The target is a PDZ domain-containing protein from Euteleostomi, and the chain shown may be only one domain of it. The binder is a minibinder of 86 residues.

Target sequence: VENGWVLVEALLQGGAPWGFTLQGGLEHGEPLIISKVEEGGKADSLERPLHVGDELVIINDVELSGFRQEAIALVKGSYKTLKITIRRYTCLHSCVS

Starting binder sequence: PPPNEEEAGGGPMSPEDVVRQLELMVGLLEYMKANRIRPSRNIRKLVRMWIRIGEDTLQRMEEAGASEEIKRRAREALRKLRELLQ

Modelled complex:
């Protein structure tokens, strides 16, 4: 088992609402993460669903600076489709005492 | 400081949603300026896109007879965005 992150690409179709909520960002000195995924929403219904804790890194082939308002502006500017790449932490041994 | 959490996209944007988005982007650029952070090329392109969206929305609001308050907000936000991009 490796300590690290994997990148997952999600393609959401059909227009908003997309069914996820963002938290953090450089405005707060924090990573930009998904804090909620609506049950049964588009983000939850993907073949590889988005998860709480996923970090947004790319939207519509635009690498993010880390500001939440940048990400929101990109999402709101995407009308019919939304492509996002997230980084997902995969370490099973992240708890170290 | 802005709220720490925000739903990503809530459906088609009303004129008021567009104006609010412009105002939020003014806040972002003002934050970056106050902290001596230069907007990246991608952020500048994004702001230019929203200026275009905002201009189209303002024109539609004028044609539809929208309130003077929302039109004033739109004009002010657009003016600030153009200044902050320089």
């Amino acid at each position: 088992v490796e300590n690290g992150w994997v990148l997952v690409e999600a393609l959401l179709q059909g227009g908003a609402p997309w069914g996820f909520t963002l938290q953090g960002g450089l405005e707060h000195g924090e990573p930009l993460i998904i804090s909620k995924v609506e049950e049964g929403g588009k983000a939850d219904s993907l073949e590889r669903p988005l998860h709480v804790g996923d970090e947004l890194v790319i939207i519509n082939d635009v690498e993010l600076s880390g500001f939440r308002q940048e990400a929101i502006a990109l999402v709101k500017g995407s009308y019919k489709t939304l492509k996002i790449t997230i980084r997902r932490y995969t370490c099973l041994h992240s708890c170290v005492s | 400081p802005p709220p720490n959490e925000e739903e990503a996209g809530g459906g088609p944007m009303s004129p008021e949603d567009v104006v609010r988005q412009l105002e939020l982007m003014v806040g972002l650029l003002e934050y970056m300026k106050a902290n001596r952070i230069r907007p990246s090329r991608n952020i500048r392109k994004l702001v230019r896109m929203w200026i275009r969206i905002g201009e189209d929305t303002l024109q539609r609001m004028e044609e539809a007879g929208a309130s003077e308050e929302i039109k004033r907000r739109a004009r002010e936000a657009l003016r600030k965005l153009r200044e902050l991009l320089q």

PDZ domains are best known for gripping the tail ends of partner proteins. The site here centers on a target helix, Q69 to G77, flanked by loop residues L26, E27, V62, E63, S65 and F67. In the starting model, the binder's N-terminal loop ran beside target residues F20 to H28, while its first two helices lay against the target helix and F67. Helix 1 contributed M25, L28, Y31 and M32, and helix 2 contributed I43, L46 and W50. The surface is mixed: greasy at F20, I72, A73, V75 and F67, but charged at R68, E70 and K76.

Nothing here was measured: a structure prediction model supplied the shapes, and its confidence in the interface stood in for the effect of each substitution.

## Trial 1: P2→V, A8→R and I37→P

All three positions lie in loops. P2 made a hydrogen bond through its backbone to target H28. A8 paired backbone to backbone with target F20 and rested against F20 and L22. I37, between the helices, only grazed target F67.

The thing to know about P2→V, A8→R and I37→P together is that they were predicted to weaken the interaction with the target severely. The running best stayed the starting design. The model offered no trustworthy placement, so the new contacts cannot be read. One plausible factor is the long, charged arginine replacing a small alanine beside greasy F20 and L22, but the three substitutions were not separated.

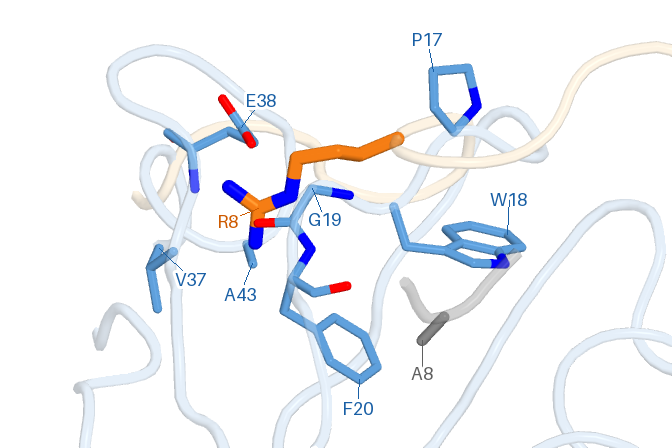
A8→R laid onto the earlier design's pose, near target W18, F20 and V37, with the old side chain gray, the new one orange and the target's residues blue. In every panel, a dashed line is a polar contact in that particular model; the description keeps to bonds found in a majority of the models.

## Trial 2: M25→L

M25 sits on helix 1, where its side chain lay against target A73.

With M25→L in place, a curator might note, the binder plausibly binds the target better; that is the prediction, and L25 was carried forward. L25 kept the contact with A73. Elsewhere, binder N4 gained hydrogen bonds to target H28 and E30, while P2 lost its bond to H28. Leucine is less flexible than methionine yet still reaches A73, which may be why it suited the spot.

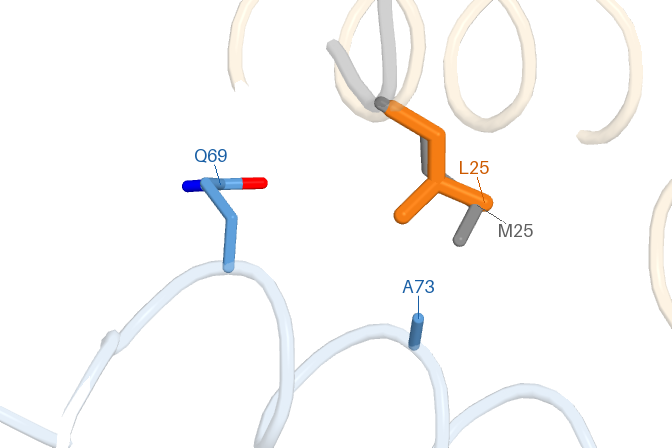
M25→L beside target Q69 and A73.

## Trial 3: M49→Y

M49, on helix 2, had only a glancing contact with target G77. Its neighbor W50 also rested against G77.

Binding to the target under M49→Y was predicted to be impaired, so M49 stayed. This came despite apparent gains: Y49 formed a hydrogen bond to the backbone of G77 and lay against that residue. W50, however, lost its own contact with G77. Perhaps the bulky tyrosine gained its place at the tryptophan's expense, though the contacts do not settle the matter.

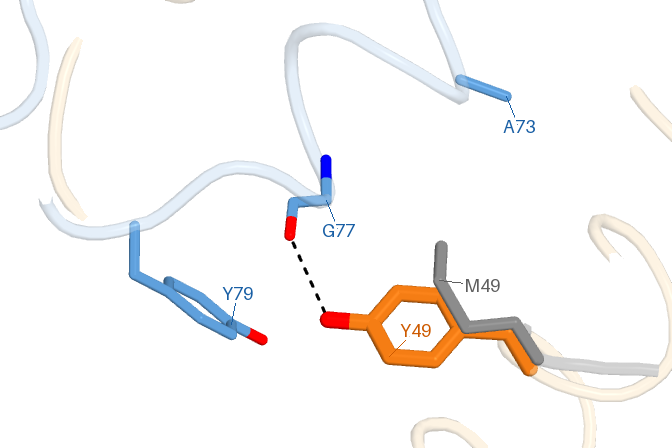
M49→Y near target A73, G77 and Y79.

## Trial 4: E6→L and L24→A

E6, in the N-terminal loop, paired backbone to backbone with target L22, formed a salt bridge with R68, hydrogen-bonded to Q69 and touched I72. L24, on helix 1, lay against Q69.

After E6→L and L24→A, the affinity for the target was predicted to be higher, and both substitutions joined the running best. L6 now nestled against target F20 and V75, while A24 kept only a faint touch on Q69. Y31 gained contact with target E27, and S40 a hydrogen bond to S65; N4 lost its bonds to G24 and H28. A greasy leucine plausibly suits F20 and V75, but the gain belongs to the pair, not to either substitution alone.

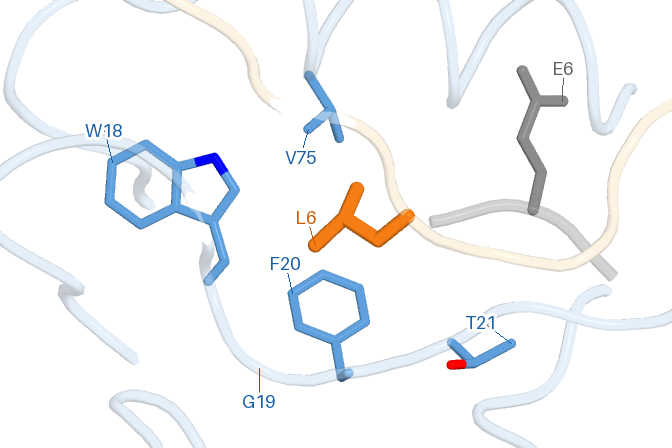
E6→L, with the old binder laid onto the new pose, near target F20, T21 and V75.

## Trial 5: S40→E and W50→F

S40, in the loop before helix 2, hydrogen-bonded to target S65. W50, on helix 2, hydrogen-bonded to the backbone of A73 and lay against K76.

Mutant: S40→E and W50→F; predicted classification: strongly affinity-reducing. Neither was kept. The interface could not be placed reliably, leaving no new contacts to interpret. Phenylalanine has no side-chain group able to make tryptophan's hydrogen bond, which may have contributed, but S40→E changed at the same time.

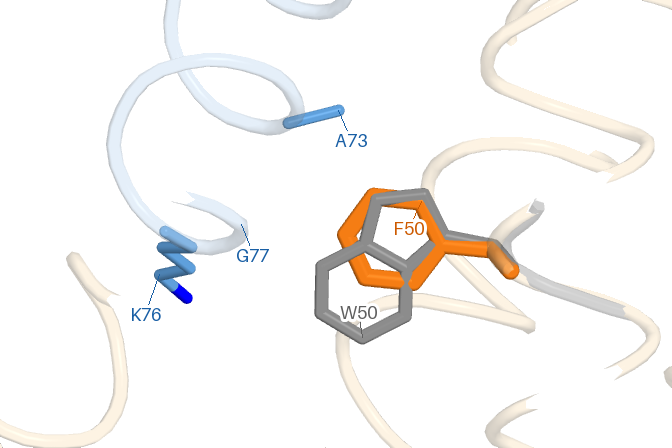
W50→F laid onto the earlier design's pose, near target A73, K76 and G77.

## Trial 6: E5→F, L6→E and M32→F

E5 touched target T21 from the N-terminal loop, where L6 lay against F20 and V75. M32, on helix 1, rested on F67.

Carrying E5→F, L6→E and M32→F, the binder was predicted to bind worse than the running best, which was left unchanged. F32 held on to F67, but F5 and E6 kept no lasting contact with the target. Contacts from L28 to E70, Y31 to E27 and I37 to F67 also disappeared. Losing the greasy leucine may have loosened the loop, though the trial cannot isolate that effect.

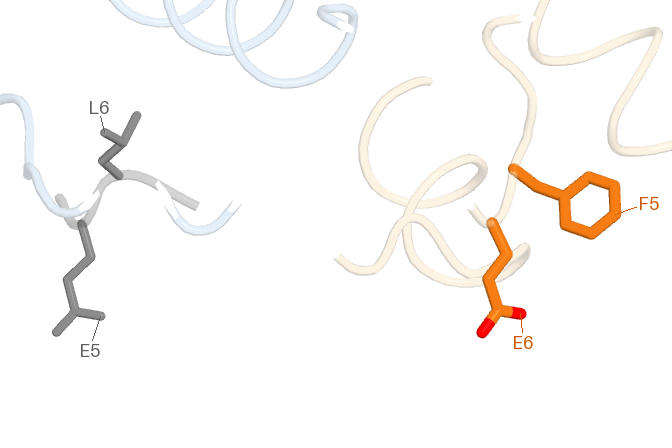
L6→E and E5→F, with the old binder laid onto the new pose and no target residue close enough to be drawn.

## Trial 7: L6→G and L25→A

L6 still covered target F20 and V75 from the loop, and L25 still met A73 from helix 1.

The thing to know about L6→G and L25→A is that together they were predicted to weaken the interaction with the target greatly. The running best kept both leucines. No dependable pose emerged, so the new contacts are unknown. Both substitutions strip away greasy surface, a likely reason for the loss, but their shares cannot be divided.

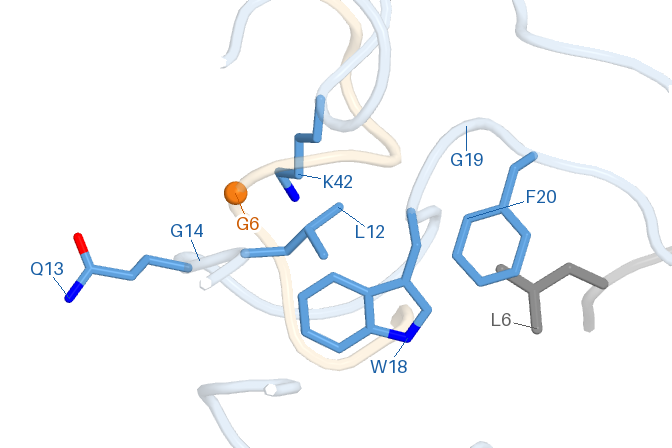
L6→G laid onto the earlier design's pose, near target W18, G19 and F20.

## Trial 8: L6→K, A8→I and L46→M

L6 lay against target F20 and V75; A8, nearby in the loop, just brushed A16. L46, on helix 2, sat against E70, A73 and L74.

With L6→K, A8→I and L46→M in place, the binder plausibly binds the target worse, according to the prediction, and none was carried forward. K6 paired backbone to backbone with L22 and touched I72, but came near K76. I8 paired with F20 in the same way and covered F20, L22 and V75, while M46 retained all of L46's contacts. Y31 lost E27. Repulsion between the two lysines is one possible cost within this combination.

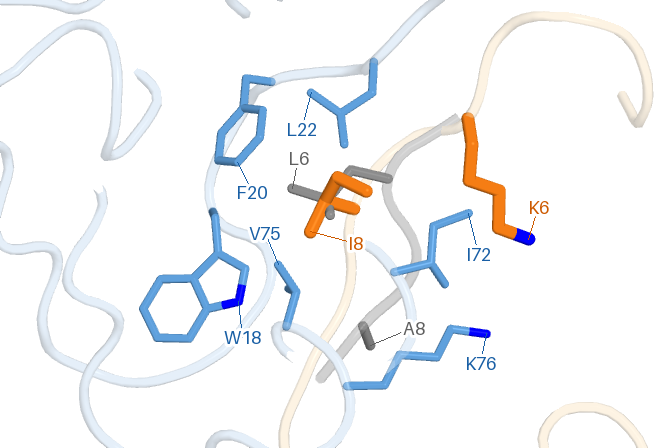
L6→K and A8→I, with the old binder laid onto the new pose, near target F20, L22 and K76.

## Trial 9: L6→E, G9→K and W50→F

L6 covered target F20 and V75. G9, also in the loop, had slight contacts with A16, W18, V75 and K76. W50 hydrogen-bonded to the backbone of A73 and lay against K76.

Binding to the target under L6→E, G9→K and W50→F was predicted to be badly impaired, and the running best stood. Yet E6 recovered its pairing with L22, its salt bridge with R68, its hydrogen bond to Q69 and its contact with I72. K9 stayed marginal, and F50 touched A73 without the hydrogen bond. S40 lost its bond to S65, and L28 its contact with E70. The missing tryptophan hydrogen bond may have mattered, but three changes came together.

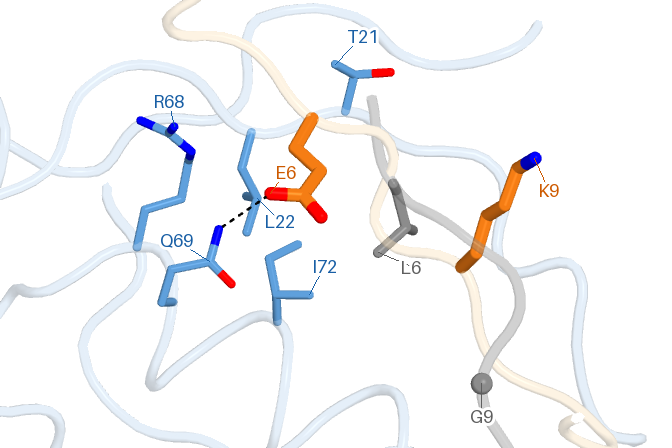
L6→E and G9→K, with the old binder laid onto the new pose, near target L22, R68 and Q69.

## Trial 10: N4→W, E7→K and Q21→S

N4 lightly touched target T21, L22, Q23 and R68, and E7 grazed K76; both are loop residues. Q21, on helix 1, lay against A73.

After N4→W, E7→K and Q21→S, the affinity for the target was predicted to be lower, so all three were dropped. W4 found no lasting contact, and K7 only skimmed P17. S21 did form a hydrogen bond to K76. The large tryptophan may simply have found no pocket, but the trial cannot assign the loss to it.

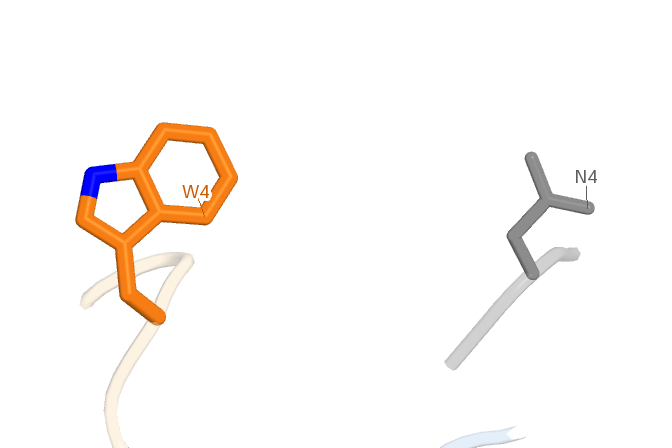
N4→W, with the old binder laid onto the new pose and no target residue close enough to be drawn.

## Trial 11: I43→W

I43, on helix 2, sat against target F67 and E70.

Mutant: I43→W; predicted classification: strongly affinity-reducing. I43 was retained. W43 had no lasting contact with the target, and L25 lost A73 while Y31 lost E27. N4 gained a hydrogen bond to H28, and S40 exchanged its bond to S65 for one to the backbone of E63. Tryptophan is probably too bulky for the space isoleucine filled.

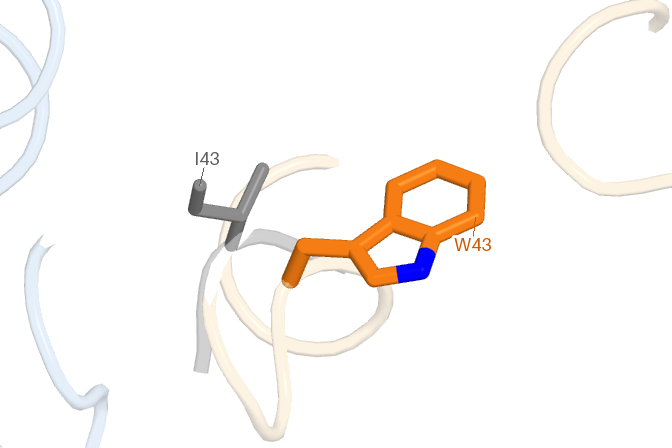
I43→W, with the old binder laid onto the new pose and no target residue close enough to be drawn.

## Trial 12: L25→V

L25, on helix 1, still rested against target A73.

Carrying L25→V, the binder was predicted to bind worse than the running best, which therefore kept L25. V25 retained only a faint touch on A73, although W50 gained contact with G77. Valine is shorter than leucine, so it probably reaches A73 less well.

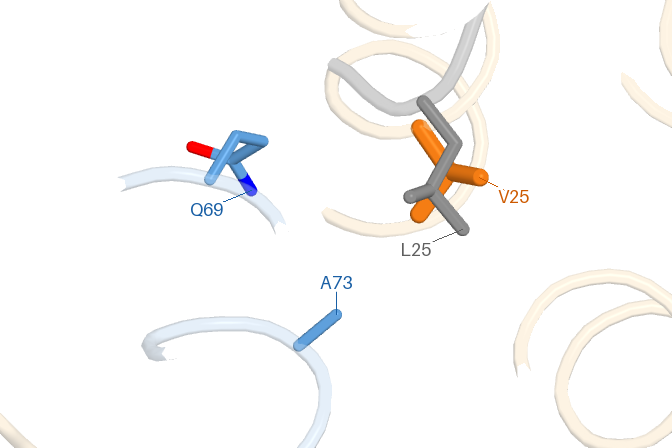
L25→V near target Q69 and A73.

## Trial 13: L25→Y

The same leucine was replaced again, this time by a large aromatic residue. Its contact to be preserved was the one with target A73.

The thing to know about L25→Y is that it was predicted to weaken the interaction with the target drastically. L25 remained. The model could not settle on a credible arrangement, so the fate of the A73 contact is unknown. Tyrosine's bulk is the likeliest problem.

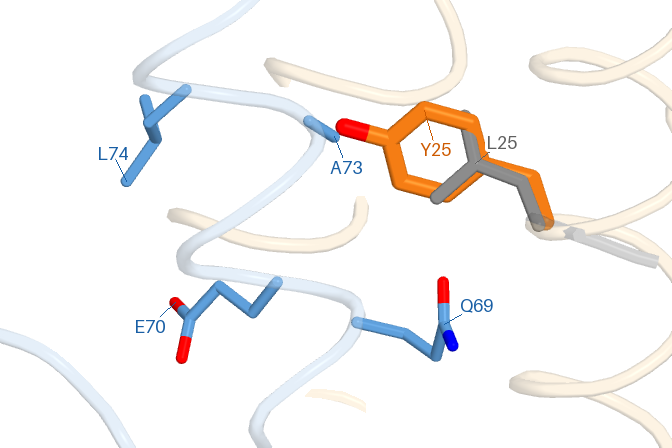
L25→Y laid onto the earlier design's pose, near target Q69, A73 and L74.

## Trial 14: E7→F, A24→L and L28→Y

E7 grazed target K76 from the loop. On helix 1, A24 lightly met Q69, while L28 lay against F67, Q69 and E70.

With E7→F, A24→L and L28→Y in place, the binder plausibly binds the target much worse, as predicted, and the running best did not change. The new contacts could not be determined with confidence. All three substitutions add bulk, which may have crowded the interface; which one did most harm is unknown.

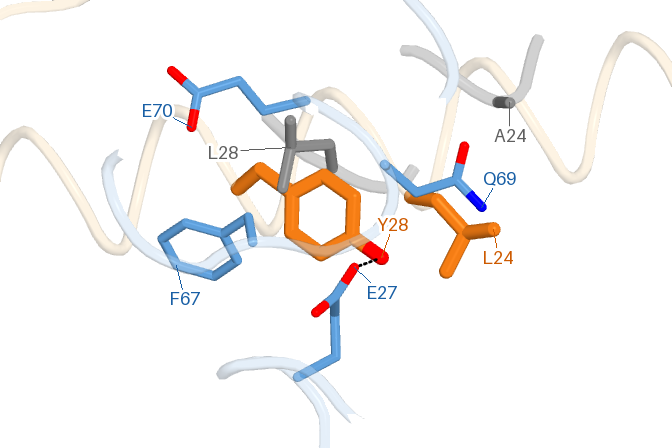
L28→Y and A24→L near target F67, Q69 and E70.

## Trial 15: L46→M

L46, on helix 2, touched target E70, A73 and L74. Here its replacement by methionine was tried alone.

Binding to the target under L46→M was predicted to be impaired, and L46 stayed. M46 reached the same three target residues, so the contacts do not explain the loss. Methionine's greater flexibility is one possible cost.

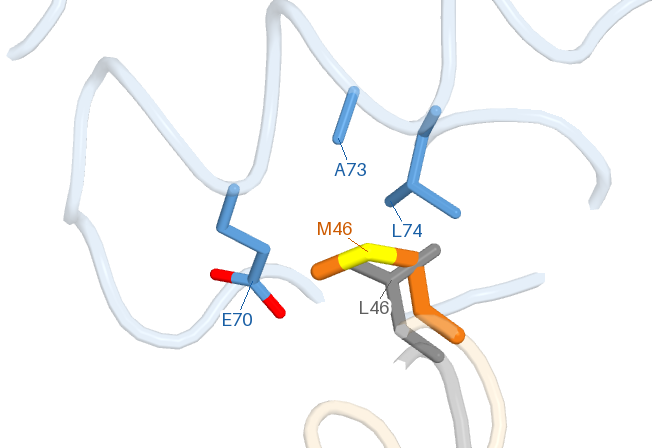
L46→M near target E70, A73 and L74.

## Trial 16: E7→P, G10→V and Y31→F

E7 and G10, in the N-terminal loop, only grazed target K76 and V75 respectively. Y31, on helix 1, lay against E27 and F67.

After E7→P, G10→V and Y31→F, the affinity for the target was predicted to be higher, and all three were carried forward. P7 and V10 had no lasting contact with the target, while F31 kept both E27 and F67. Phenylalanine lacks tyrosine's hydroxyl, which had no hydrogen bond to the target in the model, so shedding it may have helped. The trial does not show which substitution mattered.

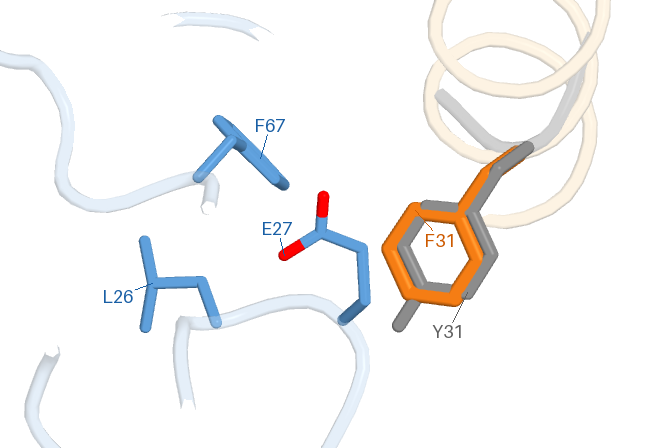
Y31→F near target L26, E27 and F67.

## Trial 17: M32→L and L46→A

M32, on helix 1, rested on target F67. L46, on helix 2, covered E70, A73 and L74.

Mutant: M32→L and L46→A; predicted classification: strongly affinity-reducing. Both original residues were kept. With no reliable pose, the new contacts stay unknown. Alanine is probably too small to cover what L46 covered, though M32→L may share the blame.

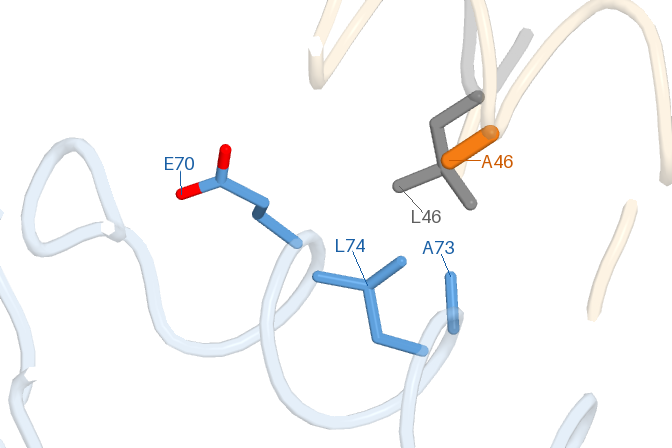
L46→A near target E70, A73 and L74.

## Trial 18: Q21→V, I43→Y and L46→I

Q21, on helix 1, touched target A73. On helix 2, I43 met F67 and E70, and L46 met E70, A73 and L74.

Carrying Q21→V, I43→Y and L46→I, the binder was predicted to bind far worse than the running best, which kept its original residues. Again no interface could be modelled with confidence. Tyrosine's bulk at position 43 may have been a poor fit, but the other two substitutions cannot be cleared.

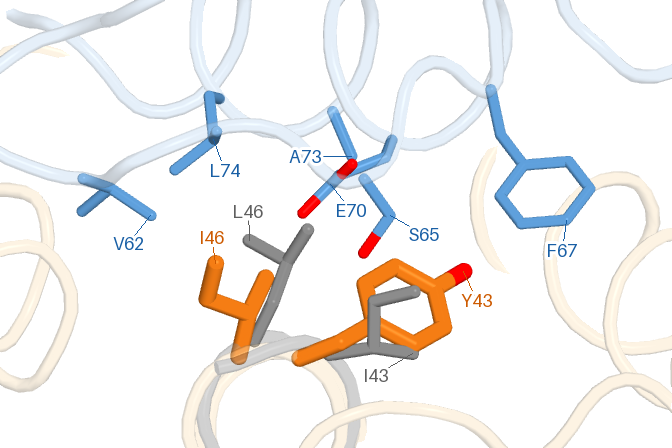
L46→I and I43→Y laid onto the earlier design's pose, near target F67, E70 and A73.

## The overall best design

The best design was the one reached in trial 16, carrying E6→L, E7→P, G10→V, L24→A, M25→L and Y31→F. It was predicted to bind far better than the start, with a confidently modelled interface.

Final binder sequence: PPPNELPAGVGPMSPEDVVRQLEALVGLLEFMKANRIRPSRNIRKLVRMWIRIGEDTLQRMEEAGASEEIKRRAREALRKLRELLQ

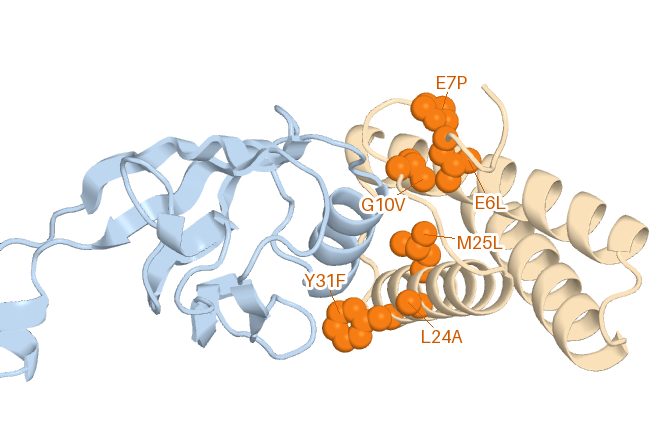
The whole final complex, with the target pale blue, the binder pale orange and the side chains that differ from the start shown as orange spheres.

## What this target wants from a binder

The predictions favor a binder whose two helices press greasy side chains against the target helix and F67. At position 25, facing A73, leucine did best: methionine, valine and tyrosine each fared worse in single comparisons, and alanine failed in a combination. Position 46, over E70, A73 and L74, favors leucine; methionine alone was worse, and alanine and isoleucine appeared only in losing combinations.

Position 43, by F67 and E70, favors isoleucine. Tryptophan alone was far worse, and tyrosine failed alongside other changes. L28, F31, M32 and I37 complete the greasy cover around F67, though the evidence for each exact side chain there is weaker. W50 is worth keeping for its hydrogen bond to the backbone of A73 and its contact with K76; phenylalanine lost twice, both times in company. M13 against K76 and N42 against V62 also belong to the final interface, but neither was varied.

The N-terminal loop is harder to read. Leucine at position 6 arrived in a winning pair, and glutamate, glycine and lysine there all lost in combinations. Even so, L6 is not among the final design's confident contacts, so its role remains uncertain.

What the predictions advise against is oversized aromatic residues at positions 25 and 43, and trimming L25 back. They also warn against judging by contact alone: Y49 gained a hydrogen bond and M46 kept every contact, yet both were predicted to bind worse.